# A helical minibinder against an OmpR/PhoB-type domain

A phenylalanine sits on one helix of the target, its nonpolar ring flanked in sequence by a positively charged arginine and lysine. The target is an OmpR/PhoB-type domain-containing protein from Acetobacteraceae, and the binder is a three-helix protein of 65 residues. Every structure and binding effect described here is computed, not measured.

Target sequence: MSVMQGEVYRAGTLSLDIETRTLSGPRGQIRLDPMAYAMMRRLMRRPGVIVSDTDMISAIWTDPDDEPEDPDMTLRFKATVMRNTIIALGCGGHAKVSLKRERDVGYFMEVRGNGS

Starting binder: MTELERLLVQFFEAIERLRKNGVDDIADSLVSGLKHIPPHLAPEILRAWTKDMREFIAEVERRKQ

Folding the sequences together gives this model.
């Protein structure tokens, strides 16, 4: 169960520190830039709950003037790279946490099973 | 040139193309993420990320015709 708001969101072995915007896993940690942070903050708030493409775009680009010309494609690219980054942090494979796409709907953080 | 060095060259070539297409924020995020790849996974990860970038670049360039 993730923290609803506040300092640290958790999804299995993956954690996001809200103050430092740091994504951490068993193999290390990285600081997320603003857009990656906004995406992960939205996704990790409620692991398992699908976030629509529109909501992801709104979460990432709160100012319409900052929205790219093809925000759906930019979102997809970011999601792909972030999924791979989560794996590199040690959350892939036997991992309990992955960034998943639900076709034609949106994205969600999947937490599988219990424990490591 | 080692394989890892070659993979890094390819990665940064894709990054350069992203910057040329106005996706600098994403390119910066990818470069920052590279530093934290565990060494034992680096070659495989670099290939996968580069492939994803090349696919995105192709899509962006097609859109801008």
């Amino acid at each position: 169960m993730s923290v609803m708001q506040g300092e640290v969101y958790r999804a299995g072995t993956l954690s996001l520190d809200i103050e430092t915007r740091t994504l951490s896993g068993p193999r290390g940690q990285i600081r997320l830039d603003p857009m990656a942070y906004a995406m992960m903050r939205r996704l990790m708030r409620r692991p398992g709950v699908i976030v629509s493409d529109t909501d992801m775009i709104s979460a990432i680009w709160t100012d319409p003037d900052d929205e790219p010309e093809d925000p759906d494609m930019t979102l997809r690219f970011k999601a792909t790279v972030m999924r791979n980054t989560i794996i590199a942090l040690g959350c892939g494979g036997h991992a309990k946490v992955s960034l998943k796409r639900e076709r034609d709907v949106g994205y969600f953080m999947e937490v599988r099973g219990n424990g490591s | 040139m080692t394989e890892l060095e070659r993979l890094l060259v390819q990665f940064f070539e894709a990054i350069e193309r992203l910057r040329k297409n106005g996706v600098d924020d994403i390119a910066d995020s990818l470069v920052s993420g590279l530093k934290h790849i565990p060494p034992h996974l680096a070659p495989e990860i670099l290939r996968a990320w580069t492939k994803d970038m090349r696919e995105f670049i192709a899509e962006v360039e097609r859109r801008k015709q």

Each variant is built from the best design so far, called the parent, and compared with it. The first parent is the starting binder, which has no reliable predicted position on the target.

## The binder's second and third helices

The first variant carries S to H at position 29 and R to Y at position 63, and its predicted affinity is about the same. A small hydroxyl side chain on helix 2 and a positive one on helix 3 both give way to rings. Neither design docks convincingly, so there are no contacts to compare, and the parent stays.

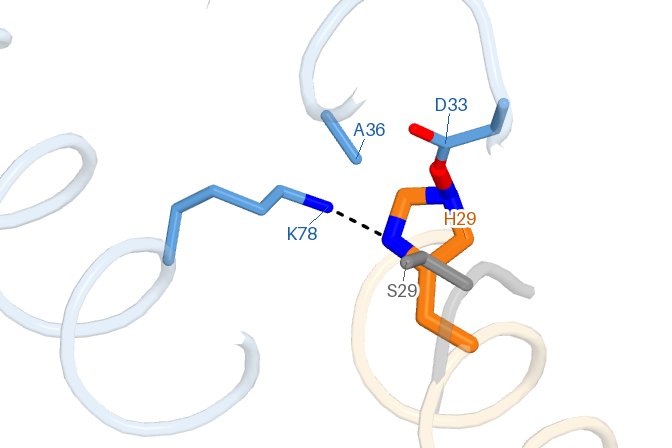
S to H at binder position 29, with the old side chain gray, the new one orange, and target D33, A36 and K78 blue. The close-ups each come from a single predicted structure, whose polar contacts are dashed; the discussion ignores those that don't recur across predictions.

With I to T at position 45 and R to S at position 63, the binder's modelled hold on the target is essentially unchanged. Both mutations put small hydroxyl side chains on helix 3. The placement remains uncertain, and neither is kept.

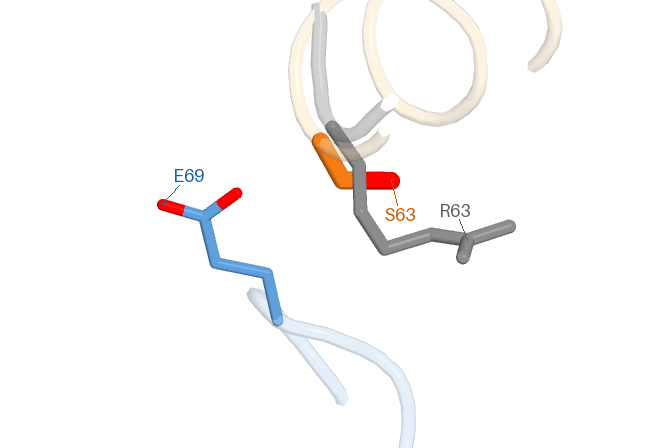
R to S at binder position 63 with target E69, the old binder overlaid on the new pose.

With V to Y at position 23 and D to A at position 25, predicted binding goes up sharply. The binder now has a defined position, although its Y23 only grazes target D70 and M73, and its A25 only brushes target M35. Such light contacts hardly explain the gain. Removing a negative charge near the target's acidic stretch from D65 to D70 may help, but the two effects cannot be separated. This variant becomes the parent.

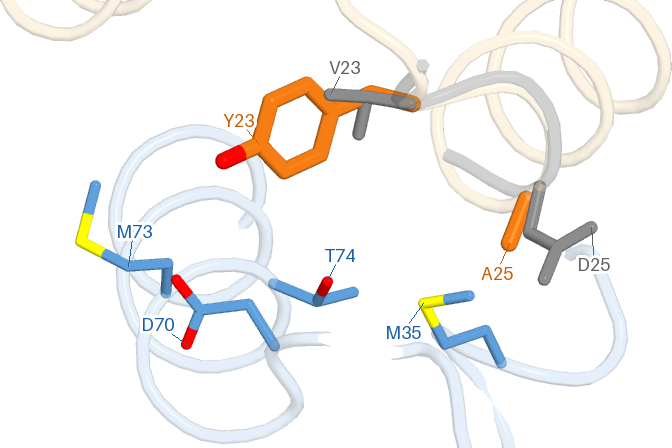
V to Y at binder position 23 and D to A at position 25 with target M35, D70, M73 and T74, the old binder overlaid on the new pose.

Combining Y to F at position 23 with G to D at position 33 is a large predicted loss for binding. Binder F23 skims target T74 in place of D70 and M73. The new aspartate forms a salt bridge with target K78 and a hydrogen bond to the backbone of target D33, which the glycine only grazed. However, it also presses against that residue's negative charge, while binder S29 and P38 lose their packing on target M35 and I30. Repulsion and crowding plausibly outweigh the new bonds, and the parent stays.

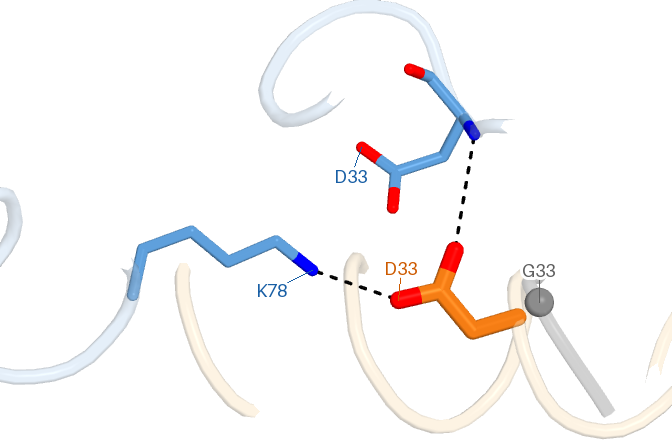
G to D at binder position 33, with target D33 and K78.

## Around target R27 and N84

With L to A at position 41 and R to W at position 63, the modelled association seems to deteriorate badly. Binder L41 rests against target R27, whereas the shorter alanine makes no lasting contact. Binder W63 keeps the arginine's packing on target M73 and removes a positive charge near target R76, and binder D52 gains contact with target F77. Those changes look harmless, so suspicion falls on the missing leucine. Both mutations are dropped.

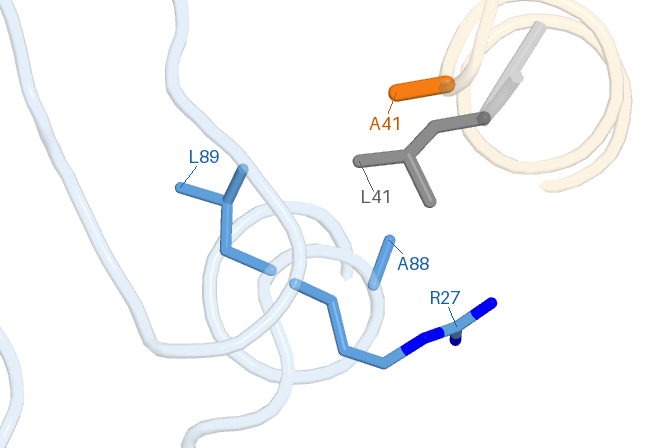
L to A at binder position 41, with target R27, A88 and L89.

The variant with I to V at position 37 and L to A at position 41 loses much of the parent's predicted strength. In the parent, binder I37 lightly touches target I30 and binder L41 lies against target R27. With both shortened, the binder has no dependable placement, and the parent stays. Two large losses now share alanine at position 41, which suggests that the leucine matters, though neither variant isolates it.

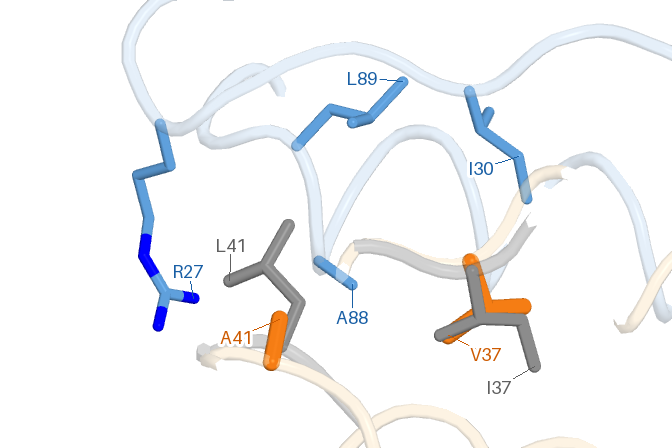
I to V at binder position 37 and L to A at position 41, overlaid on the parent's pose with target R27, I30, A88 and L89.

Next come Y to V at position 23 and D to F at position 52, and predicted affinity worsens greatly. The parent's D52 packs against target T80 and hydrogen-bonds to target N84, a bond that a phenylalanine ring cannot make. Restoring valine also removes the tyrosine that grazes target D70 and M73. Either change could explain why the binder no longer settles into a clear position, and neither is kept.

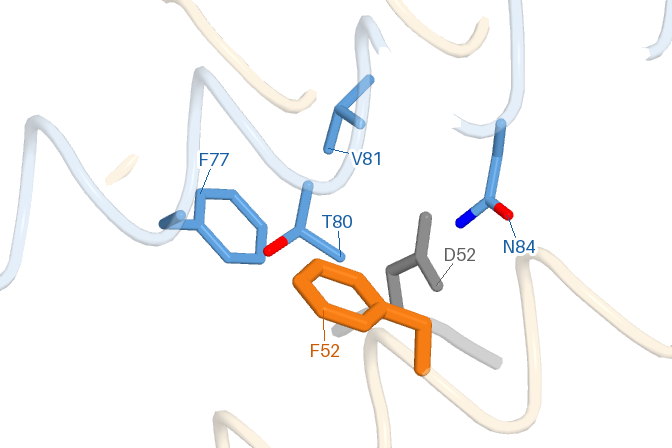
D to F at binder position 52, with target F77, T80, V81 and N84.

## The target strand from G28 to R31 and its neighbours

With R to K at position 17 and H to G at position 36, the binder's computed hold tightens. Position 17 makes no persistent target contact with either side chain. Binder H36 leans on target R31, whereas G36 forms a backbone-to-backbone hydrogen bond with it. Glycine is small and flexible, so it may let the main chain approach the target strand. That is the likelier source of the gain, but both mutations pass into the new parent.

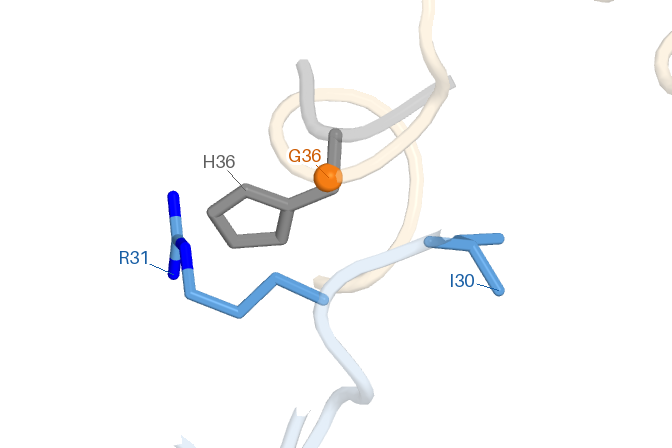
H to G at binder position 36, with target I30 and R31.

With E to K at position 44 and W to Q at position 49, predicted binding goes down steeply. Binder E44 forms a salt bridge with target R27 and contacts target A88, while lysine reverses the charge and keeps neither partner. Binder W49 packs against target I30 and V81 and hydrogen-bonds to T85, spanning strand and helix. Glutamine merely rests on target N84. Either loss could be costly, and the parent stays.

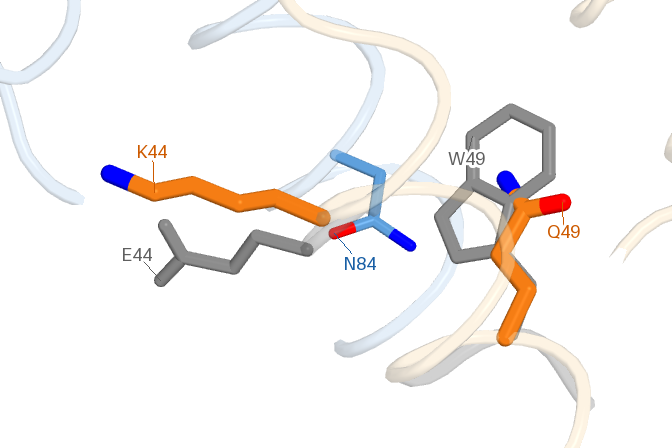
E to K at binder position 44 and W to Q at position 49 with target N84, the old binder overlaid on the new pose.

The pairing of G to S at position 33 with H to Y at position 40 is a predicted loss for binding. Serine turns a glancing contact with target D33 into packing and a hydrogen bond. Tyrosine lies against target G28 but gives up the histidine's hydrogen bond to the backbone of target R27. Binder P38 and L41 also lose their packing on target I30 and R27, so one local gain appears to come with a poorer fit along the strand. The variant is set aside.

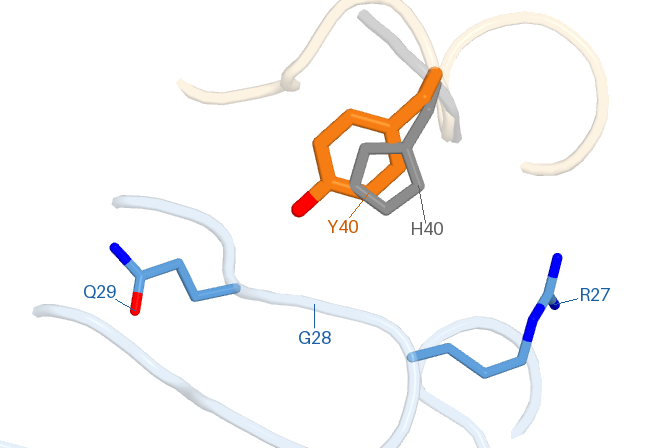
H to Y at binder position 40, with target R27, G28 and Q29.

## Binder helix 2 and its flanking loops

With D to N at position 24 and S to I at position 32, the predicted association seems to hold. Neither side chain at position 24 engages the target consistently. Binder S32 just reaches target D33 and P34, while isoleucine sits more fully against D33. A hydrocarbon offers little to a charged aspartate, which may be why the added packing brings no clear benefit. The parent stays.

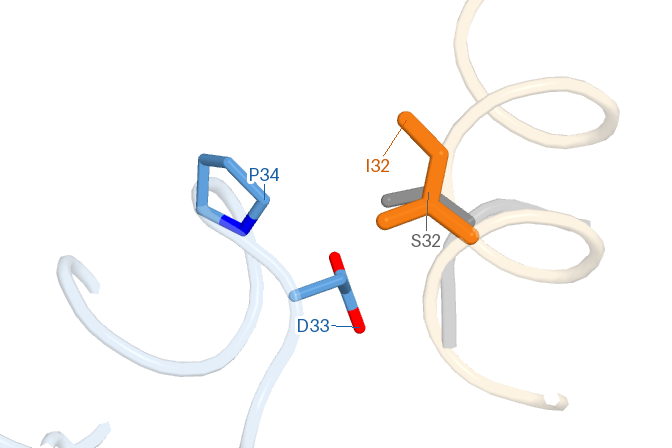
S to I at binder position 32, with target D33 and P34.

The variant with Y to F at position 23 and A to K at position 25 roughly keeps the parent's computed strength. Phenylalanine packs against target M73, where tyrosine brushes D70, M73 and T74. Lysine trades alanine's faint contacts with target M35 and P68 for packing along D66, E67 and P68 and a hydrogen bond to the D66 backbone. Neither mutation is kept. Still, the tolerance of F23 here points toward aspartate at binder position 33 as the cause of their earlier joint loss.

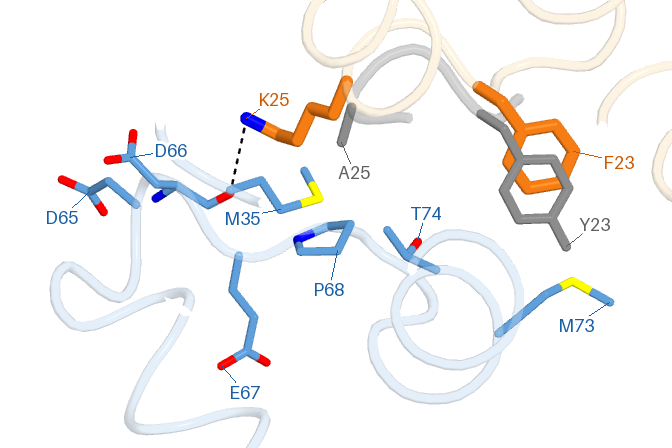
Y to F at binder position 23 and A to K at position 25, with target residues including M35, D66, E67, P68 and M73.

The next mutations are S to G at position 29 and P to V at position 38, and predicted affinity is far worse. The parent's S29 hydrogen-bonds to target D33 and K78 and contacts M35, while its P38 nestles against target Q29 and I30. The variant cannot be placed reliably and is discarded. Glycine removes the bonding hydroxyl and may weaken the helix, and replacing proline may loosen the loop, so either could be responsible.

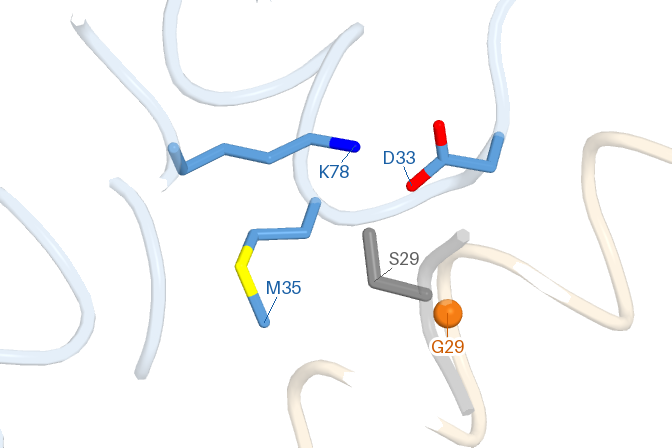
S to G at binder position 29, overlaid on the parent's pose with target D33, M35 and K78.

With S to I at position 32 and R to Q at position 54, the modelled hold is about the same. Isoleucine again replaces serine's light contacts with packing against target D33, and position 54 has no regular target partner before or after. The parent stays, and the repeated result suggests that extra bulk at position 32 is tolerated without adding much.

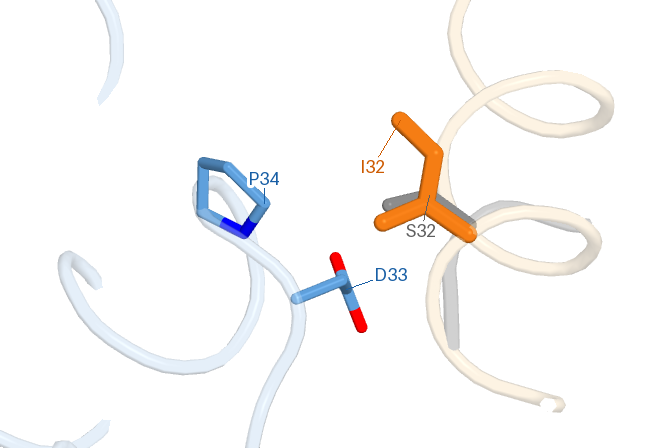
S to I at binder position 32, shown beside target D33 and P34.

## The target helix around F77

With L to Y at position 30 and I to L at position 37, predicted binding falls a long way. Binder L30 fits against target F77 and V81, a nonpolar patch that may not accommodate tyrosine's larger ring and hydroxyl. Position 37 only grazes target I30, yet both variants that alter it lose a trustworthy placement, so it could matter for the loop's shape. Neither mutation is carried forward.

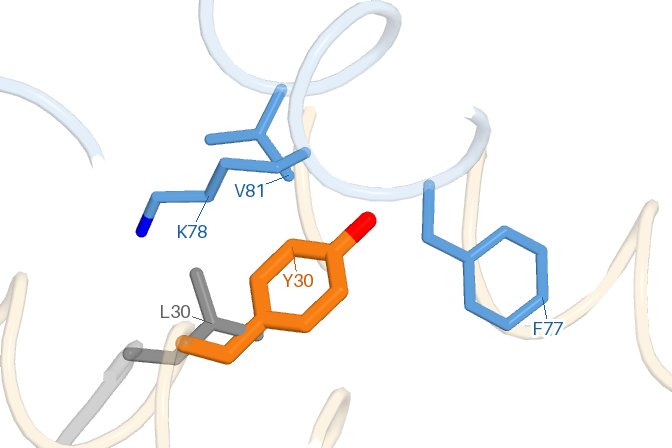
L to Y at binder position 30, with target F77, K78 and V81.

Taken together, G to H at position 36 and D to N at position 52 are a predicted loss for binding. Histidine returns to leaning on target R31, and the backbone hydrogen bond disappears. Asparagine preserves the contact with target T80 and the bond to N84, and adds packing on V81. Elsewhere, binder E59 gains packing on target M73 and binder S29 loses it on target M35. The result fits a preference for glycine at position 36, although the lost charge at position 52 may contribute. The parent stays.

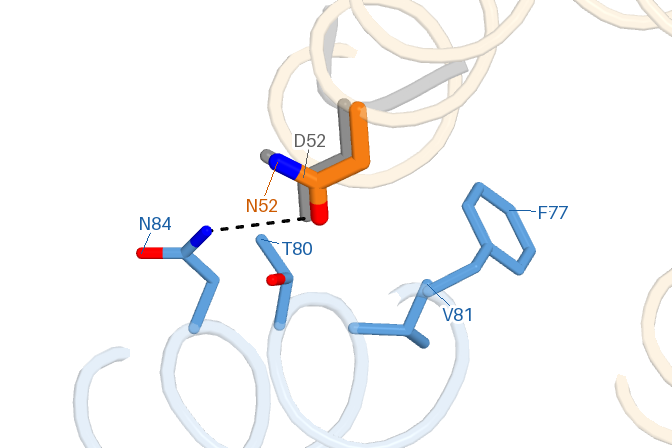
D to N at binder position 52, with target F77, T80, V81 and N84.

With F to W at position 56 and V to I at position 60, the computed association seems to stay level. Tryptophan keeps phenylalanine's contacts with target M73 and F77 and reaches R76, while isoleucine loses valine's slight touch on M73. Binder L18 gains contact with target F77, and binder I26 shifts from target T74 to K78. Binder L30 and D52, however, lose their packing on target F77 and T80. The gains and losses may cancel, and the parent is retained.

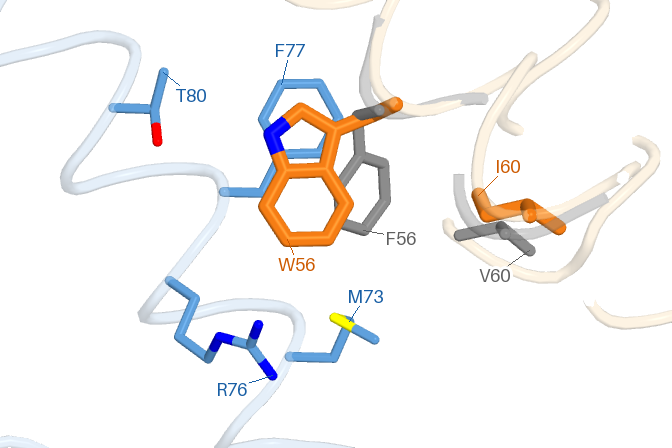
F to W at binder position 56 and V to I at position 60, with target M73, R76, F77 and T80.

## The whole interface

The best design carries R to K at position 17, V to Y at position 23, D to A at position 25 and H to G at position 36. It is predicted to bind far better than the start, with a confidently modelled interface.

Final binder: MTELERLLVQFFEAIEKLRKNGYDAIADSLVSGLKGIPPHLAPEILRAWTKDMREFIAEVERRKQ

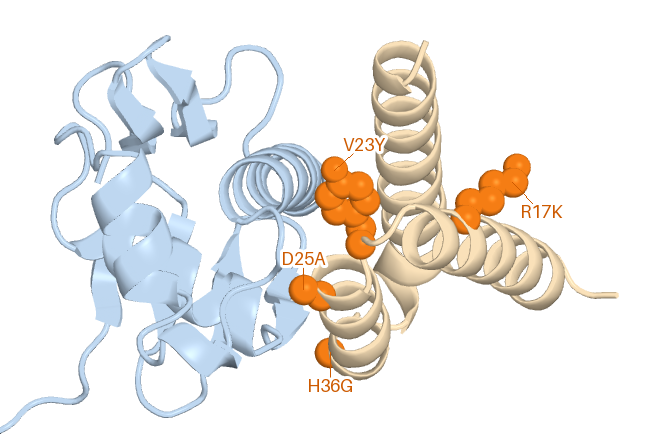
The final complex, with the target pale blue, the binder pale orange, and side chains that differ from the start as orange spheres.

Along the target helix, the predictions favor a nonpolar binder face. Binder I26, L30, M53 and F56 gather around target F77, binder I45 covers target A88, and the large aromatic W49 reaches target I30, V81 and T85. Polar partners border this face, with binder D52 bonding to target N84 and binder E59 pairing with target R76. Several of these roles rest on the modelled structure alone.

Around the target strand, the predictions favor glycine at binder position 36 for backbone bonding and proline at 38 for packing. Target R27 receives a backbone hydrogen bond from binder H40, nonpolar contact from L41 and an opposite charge from E44. On binder helix 2, the favored pattern is a small hydroxyl at 29, glycine at 33 and a nonacidic residue at 25, preceded by an aromatic ring at 23.

Because the mutations come in pairs, the cautions are inferences. The predictions argue against adding a side chain at binder position 33, especially an acidic one, shortening L41, reversing the charge of E44, shrinking W49, or placing aromatic rings at positions 30 and 52. Extra contacts at positions 25, 32 and 56 bring no clear predicted gain, so preserving the fit along both strand and helix appears to matter more than adding bulk.